# Designing a minibinder for a Heliobacteriaceae transcriptional regulator

The target is a transcriptional regulator with an XRE-family HTH domain, from Heliobacteriaceae.

Target sequence: MLSKQLKKLRIESGKTQEELVKELNMSRDTYAGYETGRRSPDYATLKQFADYYSVTTDFLLGRIAPDTVIKQAIGDDKELLSFFEELRTRDDLQLLFKQVRPMSPGDIKKIVRVIKAIEDEETQES

Starting binder: SLERAKKKLLKEYRRWKKIEKRLIEKSKEYNLSKEARKEVRDILAEFVVSVYDLAQAHDEFIEAAIEDANN

The two are predicted to dock like this:
């Protein structure tokens, strides 16, 4: 659950709820609600936590986004079901997601430049 | 919203599948000319960008699904 993951990360960082909310400029009552599960953060607040702890939103949602939530969002869309089945079963796709996820758009542009430069080096050698 | 994130994920998935198919088909050519090698490099660059866009769309869909479940 997100609430348990947030509590775990806070405790691992060695901070009280009071200390944490001062750094995040957030009310203590609002944050306490997140840790108890009484309140759920919107996606902007979830990204704020992810940035603070230097993790991805997927990491925060590890066991908090159970199959039922995802299945409800997918519904009966066969194409979307096909995508999630492919992601679940293909280790190569999972690895690619893991590798690109921490990258910025600038990092991707650098990779593209490197790939295209192979042609230039090959042309010079021949 | 969830519906917007769903549409974006489906768009990026369709785009990625088309690019992957092109990459696989081109990589099976036995007589790779200089022009064919350039084409493979260009497709590989598209593939990297498409995987990045697909991963972003996936993450946005997950976030939207959580937000929707909280409302």
């Amino acid at each position: 659950m997100l609430s348990k993951q947030l509590k775990k990360l806070r405790i691992e960082s060695g901070k009280t709820q009071e200390e944490l909310v001062k750094e995040l400029n957030m009310s203590r009552d609002t944050y306490a609600g997140y840790e108890t599960g009484r309140r759920s953060p919107d996606y902007a607040t979830l990204k704020q936590f992810a940035d603070y702890y230097s993790v991805t939103t997927d990491f925060l949602l590890g066991r908090i986004a159970p199959d039922t939530v995802i299945k409800q969002a997918i519904g009966d869309d066969k194409e979307l079901l096909s995508f999630f089945e492919e992601l679940r079963t293909r280790d190569d796709l999972q690895l690619l997601f893991k590798q690109v996820r921490p990258m910025s758009p600038g990092d991707i542009k650098k990779i593209v430049r490197v790939i295209k430069a192979i042609e230039d080096e090959e042309t010079q050698e021949s | 919203s969830l519906e917007r994130a769903k549409k974006k994920l489906l768009k990026e998935y369709r785009r990625w599948k088309k690019i992957e198919k092109r990459l696989i088909e081109k990589s099976k050519e036995y007589n790779l000319s200089k022009e064919a090698r350039k084409e493979v490099r260009d497709i590989l660059a598209e593939f990297v960008v498409s995987v990045y866009d697909l991963a972003q769309a996936h993450d946005e869909f997950i976030e939207a699904a959580i937000e929707d479940a909280n409302n």

All structures and effects described here come from computation, and none has been measured in the lab.

## 1. Serine in place of Tyr52

Serine in place of the binder's Tyr52, on helix 2, leaves predicted binding about the same. Tyrosine touches the target's Val100, Met103 and Ile108 and hydrogen-bonds to the Met103 backbone, while serine reaches only Ile108. The contacts don't explain why this costs so little. Tyr52 stays.

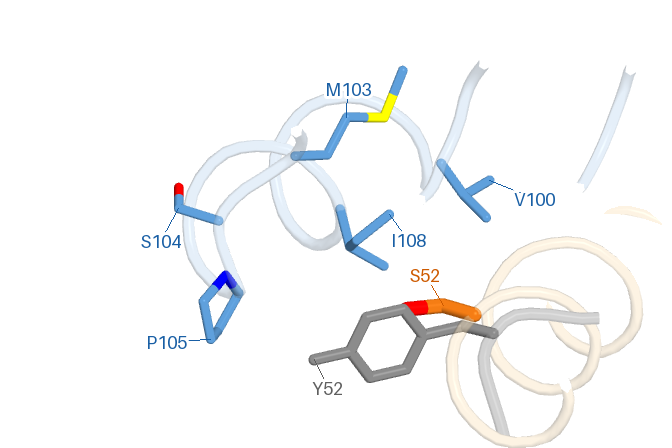
Serine (orange) in place of Tyr52 (gray), with target residues in blue, including Val100, Met103 and Ile108. The close-ups each come from a single predicted structure, whose polar contacts are dashed; the text goes by what most predictions agree on, which may be fewer bonds.

## 2. Leucine in place of Lys38

With leucine in place of Lys38 on helix 2, the modelled interaction is essentially unchanged. Either side chain rests against the target's Glu119, suggesting that the positive charge adds little here. The replacement is not kept.

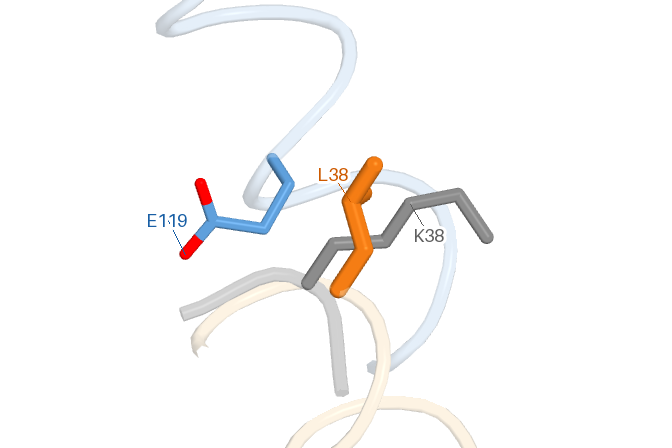
Leucine in place of Lys38, with the target's Glu119.

## 3. Phenylalanine in place of Leu54, threonine in place of Ile66

These helix 2 replacements are predicted to diminish binding and are dropped. Leu54 lies against the target's Phe83 and Phe97, and Ile66 against its Ala65. The variant cannot be placed reliably, so crowding at 54 and lost hydrophobic surface at 66 are only possible explanations.

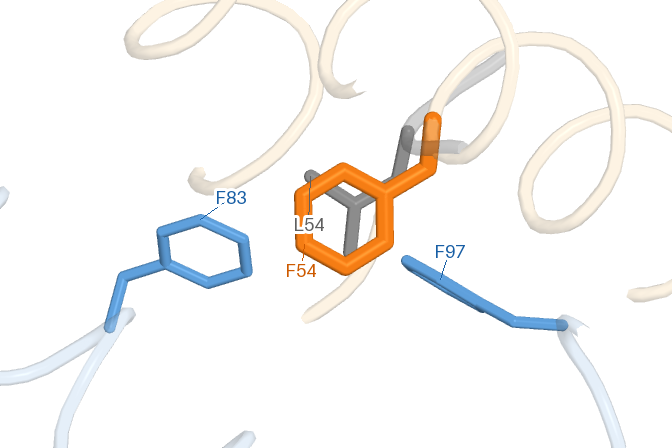
Phenylalanine in place of Leu54, with the target's Phe83 and Phe97.

## 4. Isoleucine in place of Leu54, asparagine in place of His58

The predicted effect of this pair is negative, and neither is kept. His58 sits a turn from Leu54, among the target's Phe83, Phe84, Leu87 and Phe97. Small, polar asparagine may fill that hydrophobic patch poorly, or isoleucine may have an unsuitable shape, but the variant's position is too uncertain to tell.

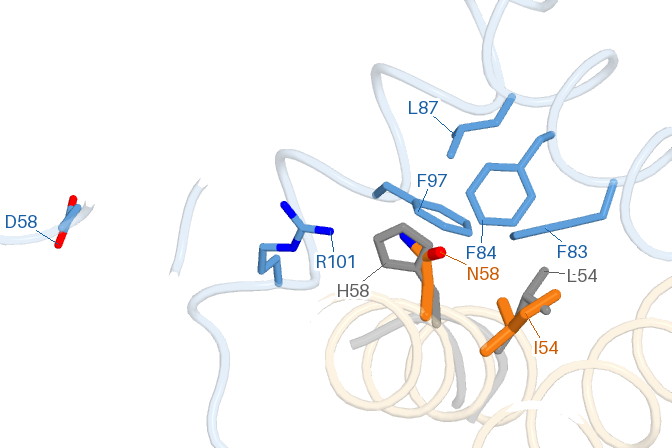
Isoleucine in place of Leu54 and asparagine in place of His58, with target residues including Phe83, Phe84, Leu87 and Phe97.

## 5. Glutamine in place of Phe61

The modelled interaction gets weaker with glutamine in place of Phe61 on helix 2. The original ring nestles among the target's Ala73, Ile74, Leu80 and Phe84, a greasy setting that probably suits a polar amide poorly. No dependable binding arrangement emerges, and the starting binder remains the best design so far.

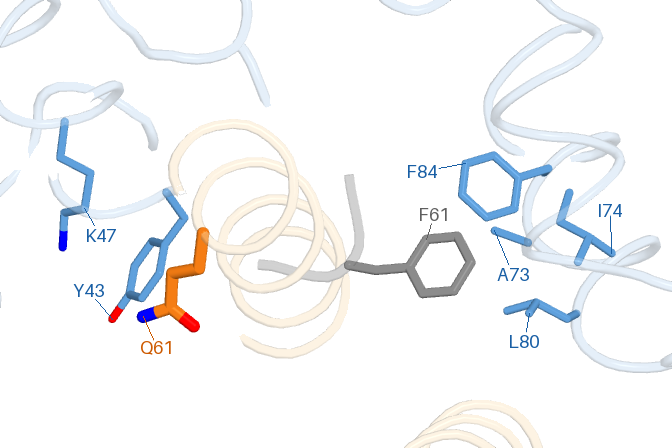
Glutamine in place of Phe61, laid onto the earlier design's pose, with target residues including Ala73, Ile74, Leu80 and Phe84.

## 6. Phenylalanine in place of Trp16, glutamine in place of Glu63

Together, these replacements are predicted to boost binding, and both are carried forward. On helix 1, Trp16 touches the target's Glu86, Arg90 and Leu93, whereas phenylalanine meets only the hydrophobic Leu93. Binder position 63, on helix 2, has no lasting contact either way. A smaller ring beside the charged residues may help, as may removing a negative charge, but the effects cannot be separated.

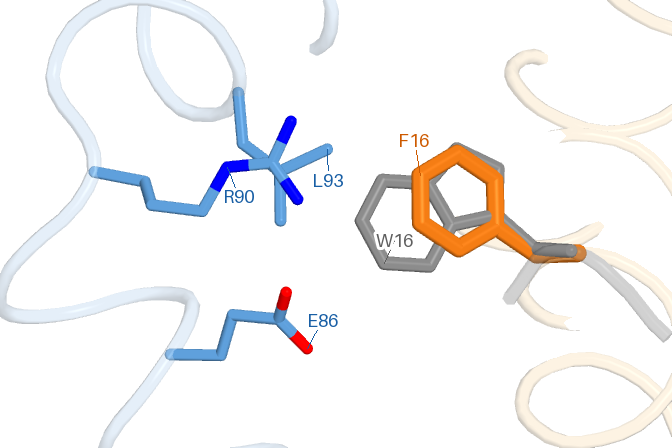
Phenylalanine in place of Trp16, with the target's Glu86, Arg90 and Leu93.

## 7. Glycine in place of Leu9, tyrosine in place of Arg41

This variant weakens the modelled interaction and is set aside. Leu9, on helix 1, contacts the target's Leu80, Phe83 and Phe84. Arg41, on helix 2, touches the target's Ile118 and forms salt bridges with its Glu119 and Glu122. The new contacts are uncertain, but glycine lacks a side chain and tyrosine a charge, so either could be responsible.

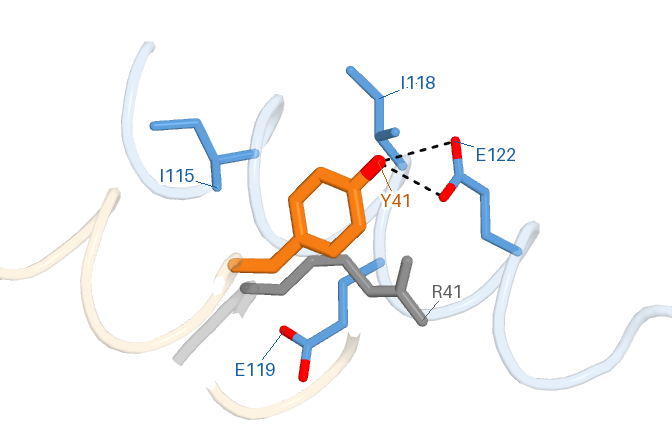
Tyrosine in place of Arg41, with the target's Ile115, Ile118, Glu119 and Glu122.

## 8. Valine in place of Ala55, lysine in place of Gln56

With these helix 2 neighbours replaced, the modelled interaction gets stronger, and both join the best design so far. Alanine touches only the target's Phe97, while valine also reaches Val100 and Arg101. Lysine hydrogen-bonds to the target's Arg101 backbone, where glutamine has no regular partner. Fuller packing, the new bond or both may account for the gain.

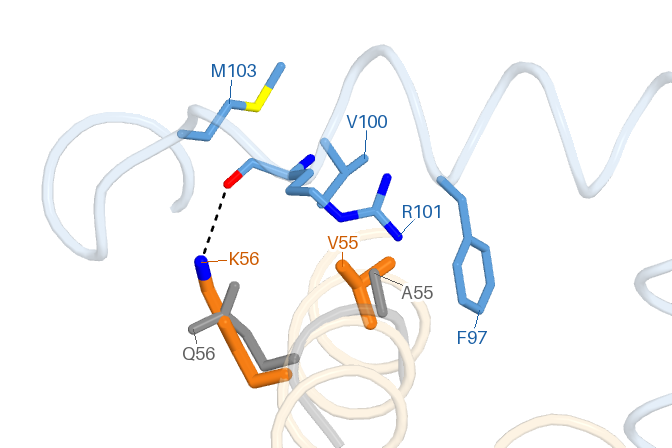
Valine in place of Ala55 and lysine in place of Gln56, with the target's Phe97, Val100, Arg101 and Met103.

## 9. Tryptophan in place of Phe61

Tryptophan in place of Phe61 has a positive predicted effect and is kept. It preserves the contacts with the target's Ala73, Ile74, Leu80 and Phe84 and adds Ile70. This hydrophobic patch seems to welcome an aromatic side chain larger than phenylalanine.

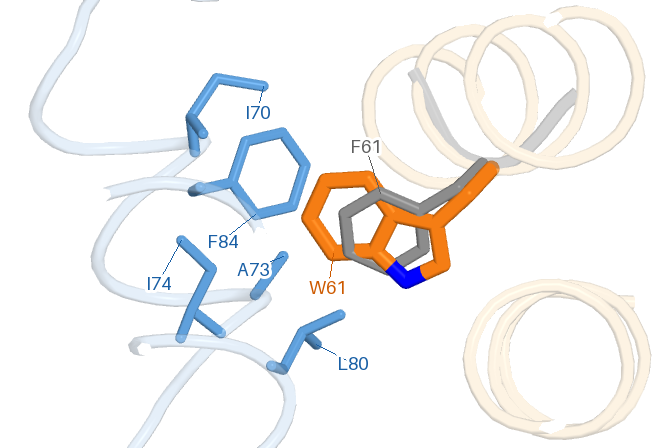
Tryptophan in place of Phe61, with the target's Ile70, Ala73, Ile74, Leu80 and Phe84.

## 10. Isoleucine in place of Tyr52

Isoleucine in place of Tyr52 is predicted to diminish binding sharply, so tyrosine stays. The ring now lies against the target's Val100, Pro105 and Ile108, and the variant finds no trustworthy placement. Since serine is tolerated in the starting binder, the trouble may be isoleucine's branching near the backbone, though the surrounding design has also changed.

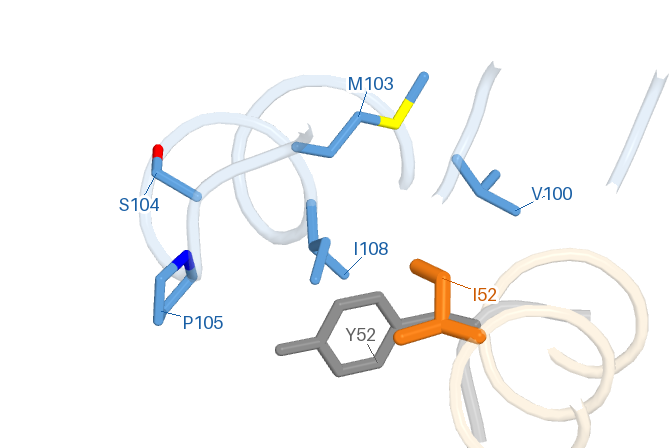
Isoleucine in place of Tyr52, with target residues including Val100, Pro105 and Ile108.

## 11. Aspartate in place of Glu20, lysine in place of Arg41

The modelled interaction gets much weaker, and the pair is discarded. On helix 1, aspartate retains glutamate's salt bridge with the target's Arg90. Lysine keeps arginine's contact with the target's Ile118, adding Glu119 and a salt bridge to Glu122. These local contacts don't explain the drop. Losses elsewhere may matter: the binder's Leu9 and His58 part from the target's Phe84 and Leu87, respectively.

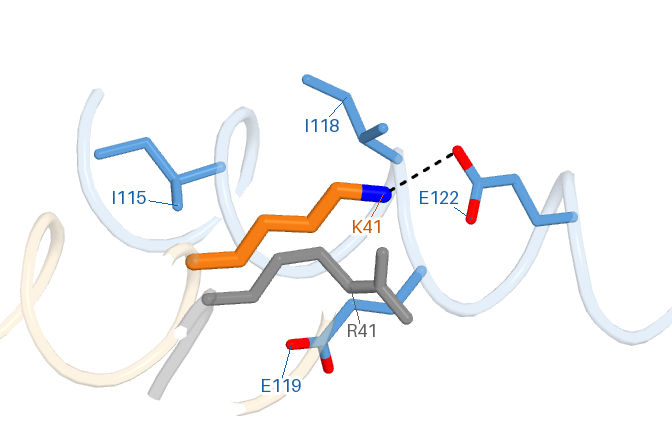
Lysine in place of Arg41, with the target's Ile115, Ile118, Glu119 and Glu122.

## 12. Histidine in place of Val51

The predicted effect of histidine in place of Val51, on helix 2, is strongly negative, and valine remains. Valine meets the target's Leu96 and Val100, but histidine keeps only Leu96. Nearby, the binder's Leu44 and Phe47 lose hydrophobic contacts too. A bulkier, more polar ring probably disturbs this closely fitted stretch.

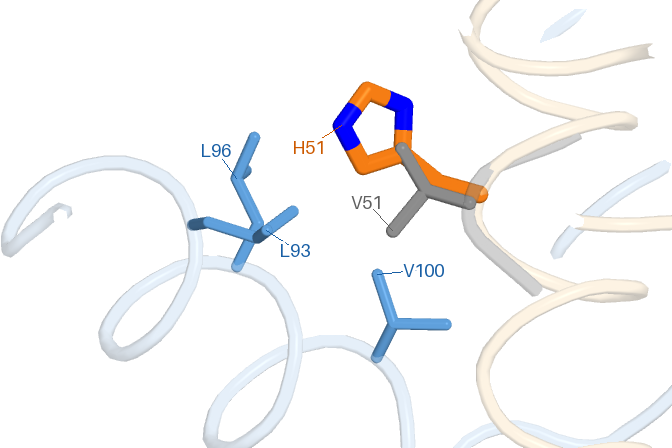
Histidine in place of Val51, with the target's Leu93, Leu96 and Val100.

## 13. Tryptophan in place of both Ala45 and Ile62

Two new tryptophans on helix 2 greatly weaken the modelled interaction, and neither is adopted. Ala45 sits against the target's Lys116, and Ile62 against its Ile70 and Phe84. One or both sites may lack room for so large a ring, although the variant's binding geometry is unresolved.

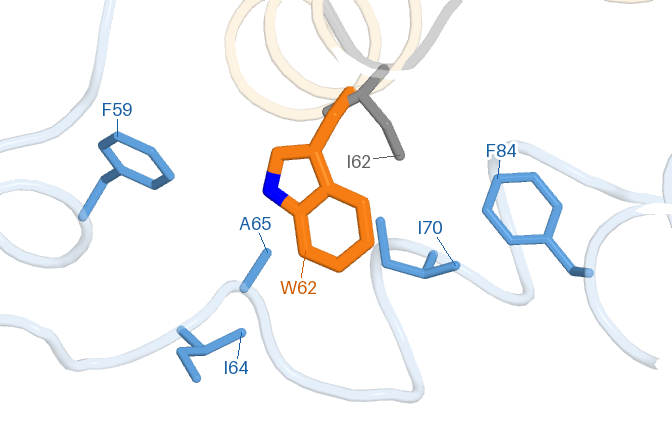
Tryptophan in place of Ile62, with target residues including Ala65, Ile70 and Phe84.

## 14. Tyrosine in place of Trp61

Predicted binding holds about level with tyrosine in place of Trp61. Tyrosine keeps the target's Leu80 and Phe84 but gives up Ile70, Ala73 and Ile74, suggesting that a large aromatic ring matters more than tryptophan's full reach. The best design so far retains Trp61.

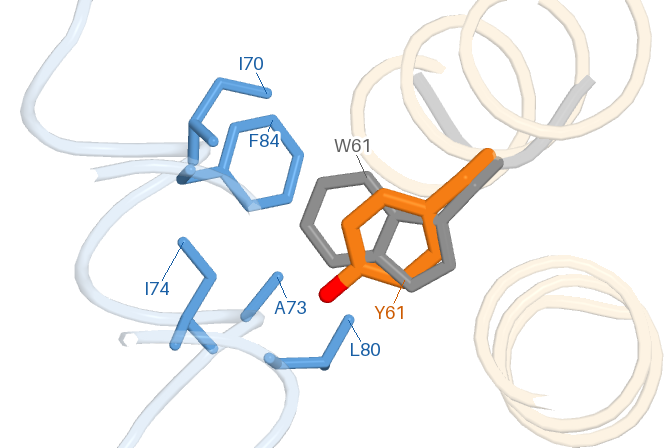
Tyrosine in place of Trp61, with the target's Ile70, Ala73, Ile74, Leu80 and Phe84.

## 15. Phenylalanine in place of Leu44, alanine in place of Val48

This helix 2 pair is predicted to diminish binding and is left behind. Phenylalanine touches the target's Ile115, just as leucine does. Valine fits against the target's Ile108 and Ile111, whereas alanine only grazes them and Ile115. Looser packing at 48 is a plausible cause, though phenylalanine may contribute.

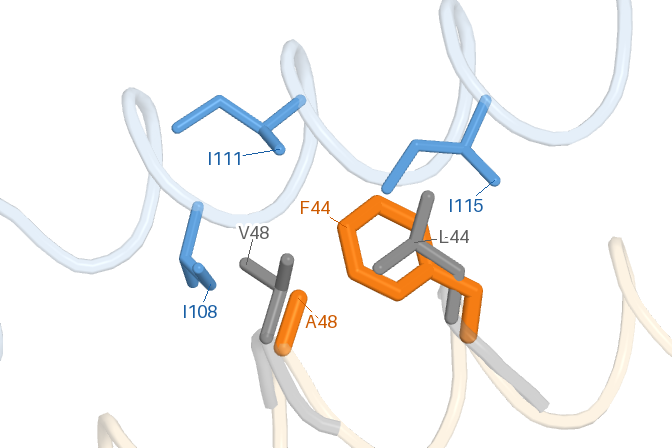
Phenylalanine in place of Leu44 and alanine in place of Val48, with the target's Ile108, Ile111 and Ile115.

## 16. Alanine in place of Val40

With alanine in place of Val40 on helix 2, the modelled interaction gets much stronger, and the replacement is carried forward. Neither residue consistently touches the target, but the binder's Arg41 and Ala45 gain contacts with the target's Ile115 and Val112, respectively. The benefit is probably indirect: alanine favors helices more than valine does and may help this segment settle.

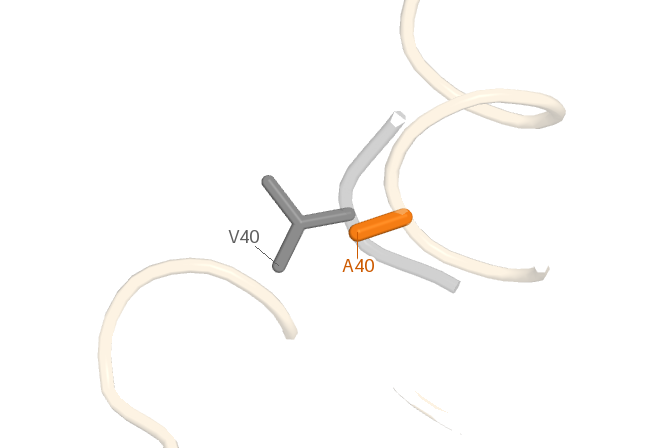
Alanine in place of Val40, with no target residue near enough to be drawn.

## 17. Valine in place of Tyr52

Valine in place of Tyr52 has a negative predicted effect and is not kept. It holds on to the target's Val100 and Ile108 but loses Ser104 and Pro105, and the binder's Ala45 and Val48 also shed contacts. Given the serine result, shorter reach alone is an unconvincing explanation. Branching near the backbone, shared with isoleucine, may fit poorly here.

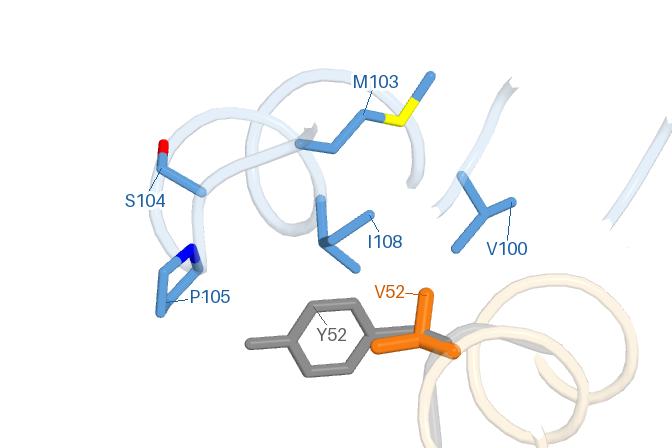
Valine in place of Tyr52, with target residues including Val100, Ser104, Pro105 and Ile108.

## 18. Valine in place of Glu20, arginine in place of Lys38

These replacements are predicted to diminish binding greatly, and both are rejected. Valine loses glutamate's salt bridge with the target's Arg90, and the binder's Lys17 and Phe16 let go of the target's Glu86 and Leu93, respectively. Arginine reaches the target's Glu119, which Lys38 no longer steadily touches. The helix 1 losses seem the likelier cause, but neither replacement is tested alone.

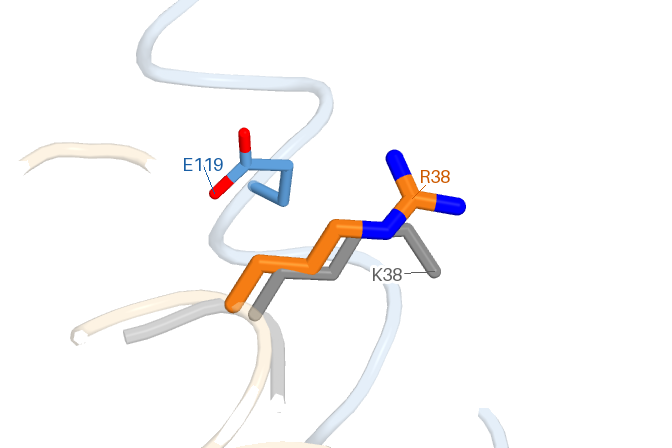
Arginine in place of Lys38, with the target's Glu119.

## What this target wants from a binder

The best design overall is variant 16, with a confidently modelled interface and much stronger predicted binding than the start. Its new residues are Phe16, Ala40, Val55, Lys56, Trp61 and Gln63.

Final binder: SLERAKKKLLKEYRRFKKIEKRLIEKSKEYNLSKEARKEARDILAEFVVSVYDLVKAHDEWIQAAIEDANN

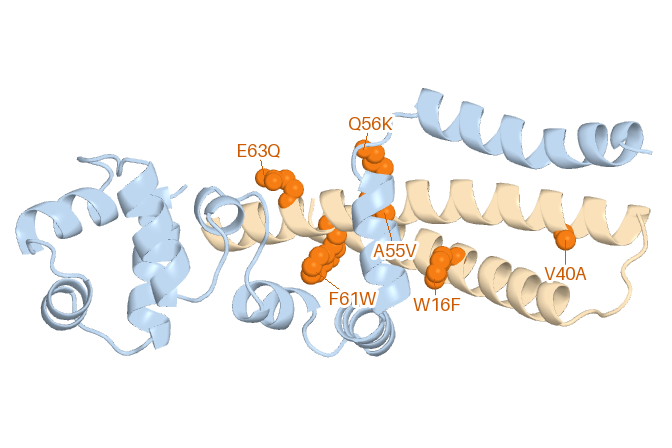
The whole final complex, with the target pale blue, the binder pale orange and side chains that differ from the start as orange spheres.

The predictions favor a long, closely fitted, mostly hydrophobic face. The binder's Leu9, Leu54, His58 and Ile62 cover the patch around the target's Phe83, Phe84 and Phe97. Beside them, binder position 61 does best with a large aromatic, either tryptophan or tyrosine. Compact valines at 48, 51 and 55 suit the target's surface from Leu96 to Ile111. At binder position 52, tyrosine fares better than isoleucine or valine, and just off the interface, alanine is favored at 40.

Around this core, the favored design pairs opposite charges. The binder's Lys6, Arg14, Lys17 and Arg41 meet the target's Asp77, Glu79, Glu86 and Glu119, while the binder's Glu20 and Asp59 meet the target's Arg90 and Arg101.

The predictions argue against a polar amide at 61 and histidine at 51. More tentatively, because these replacements come in pairs, they discourage shrinking 9, 48 or 58, adding bulk at 45, 54 or 62, and altering Glu20 or Arg41, even when the charge is preserved.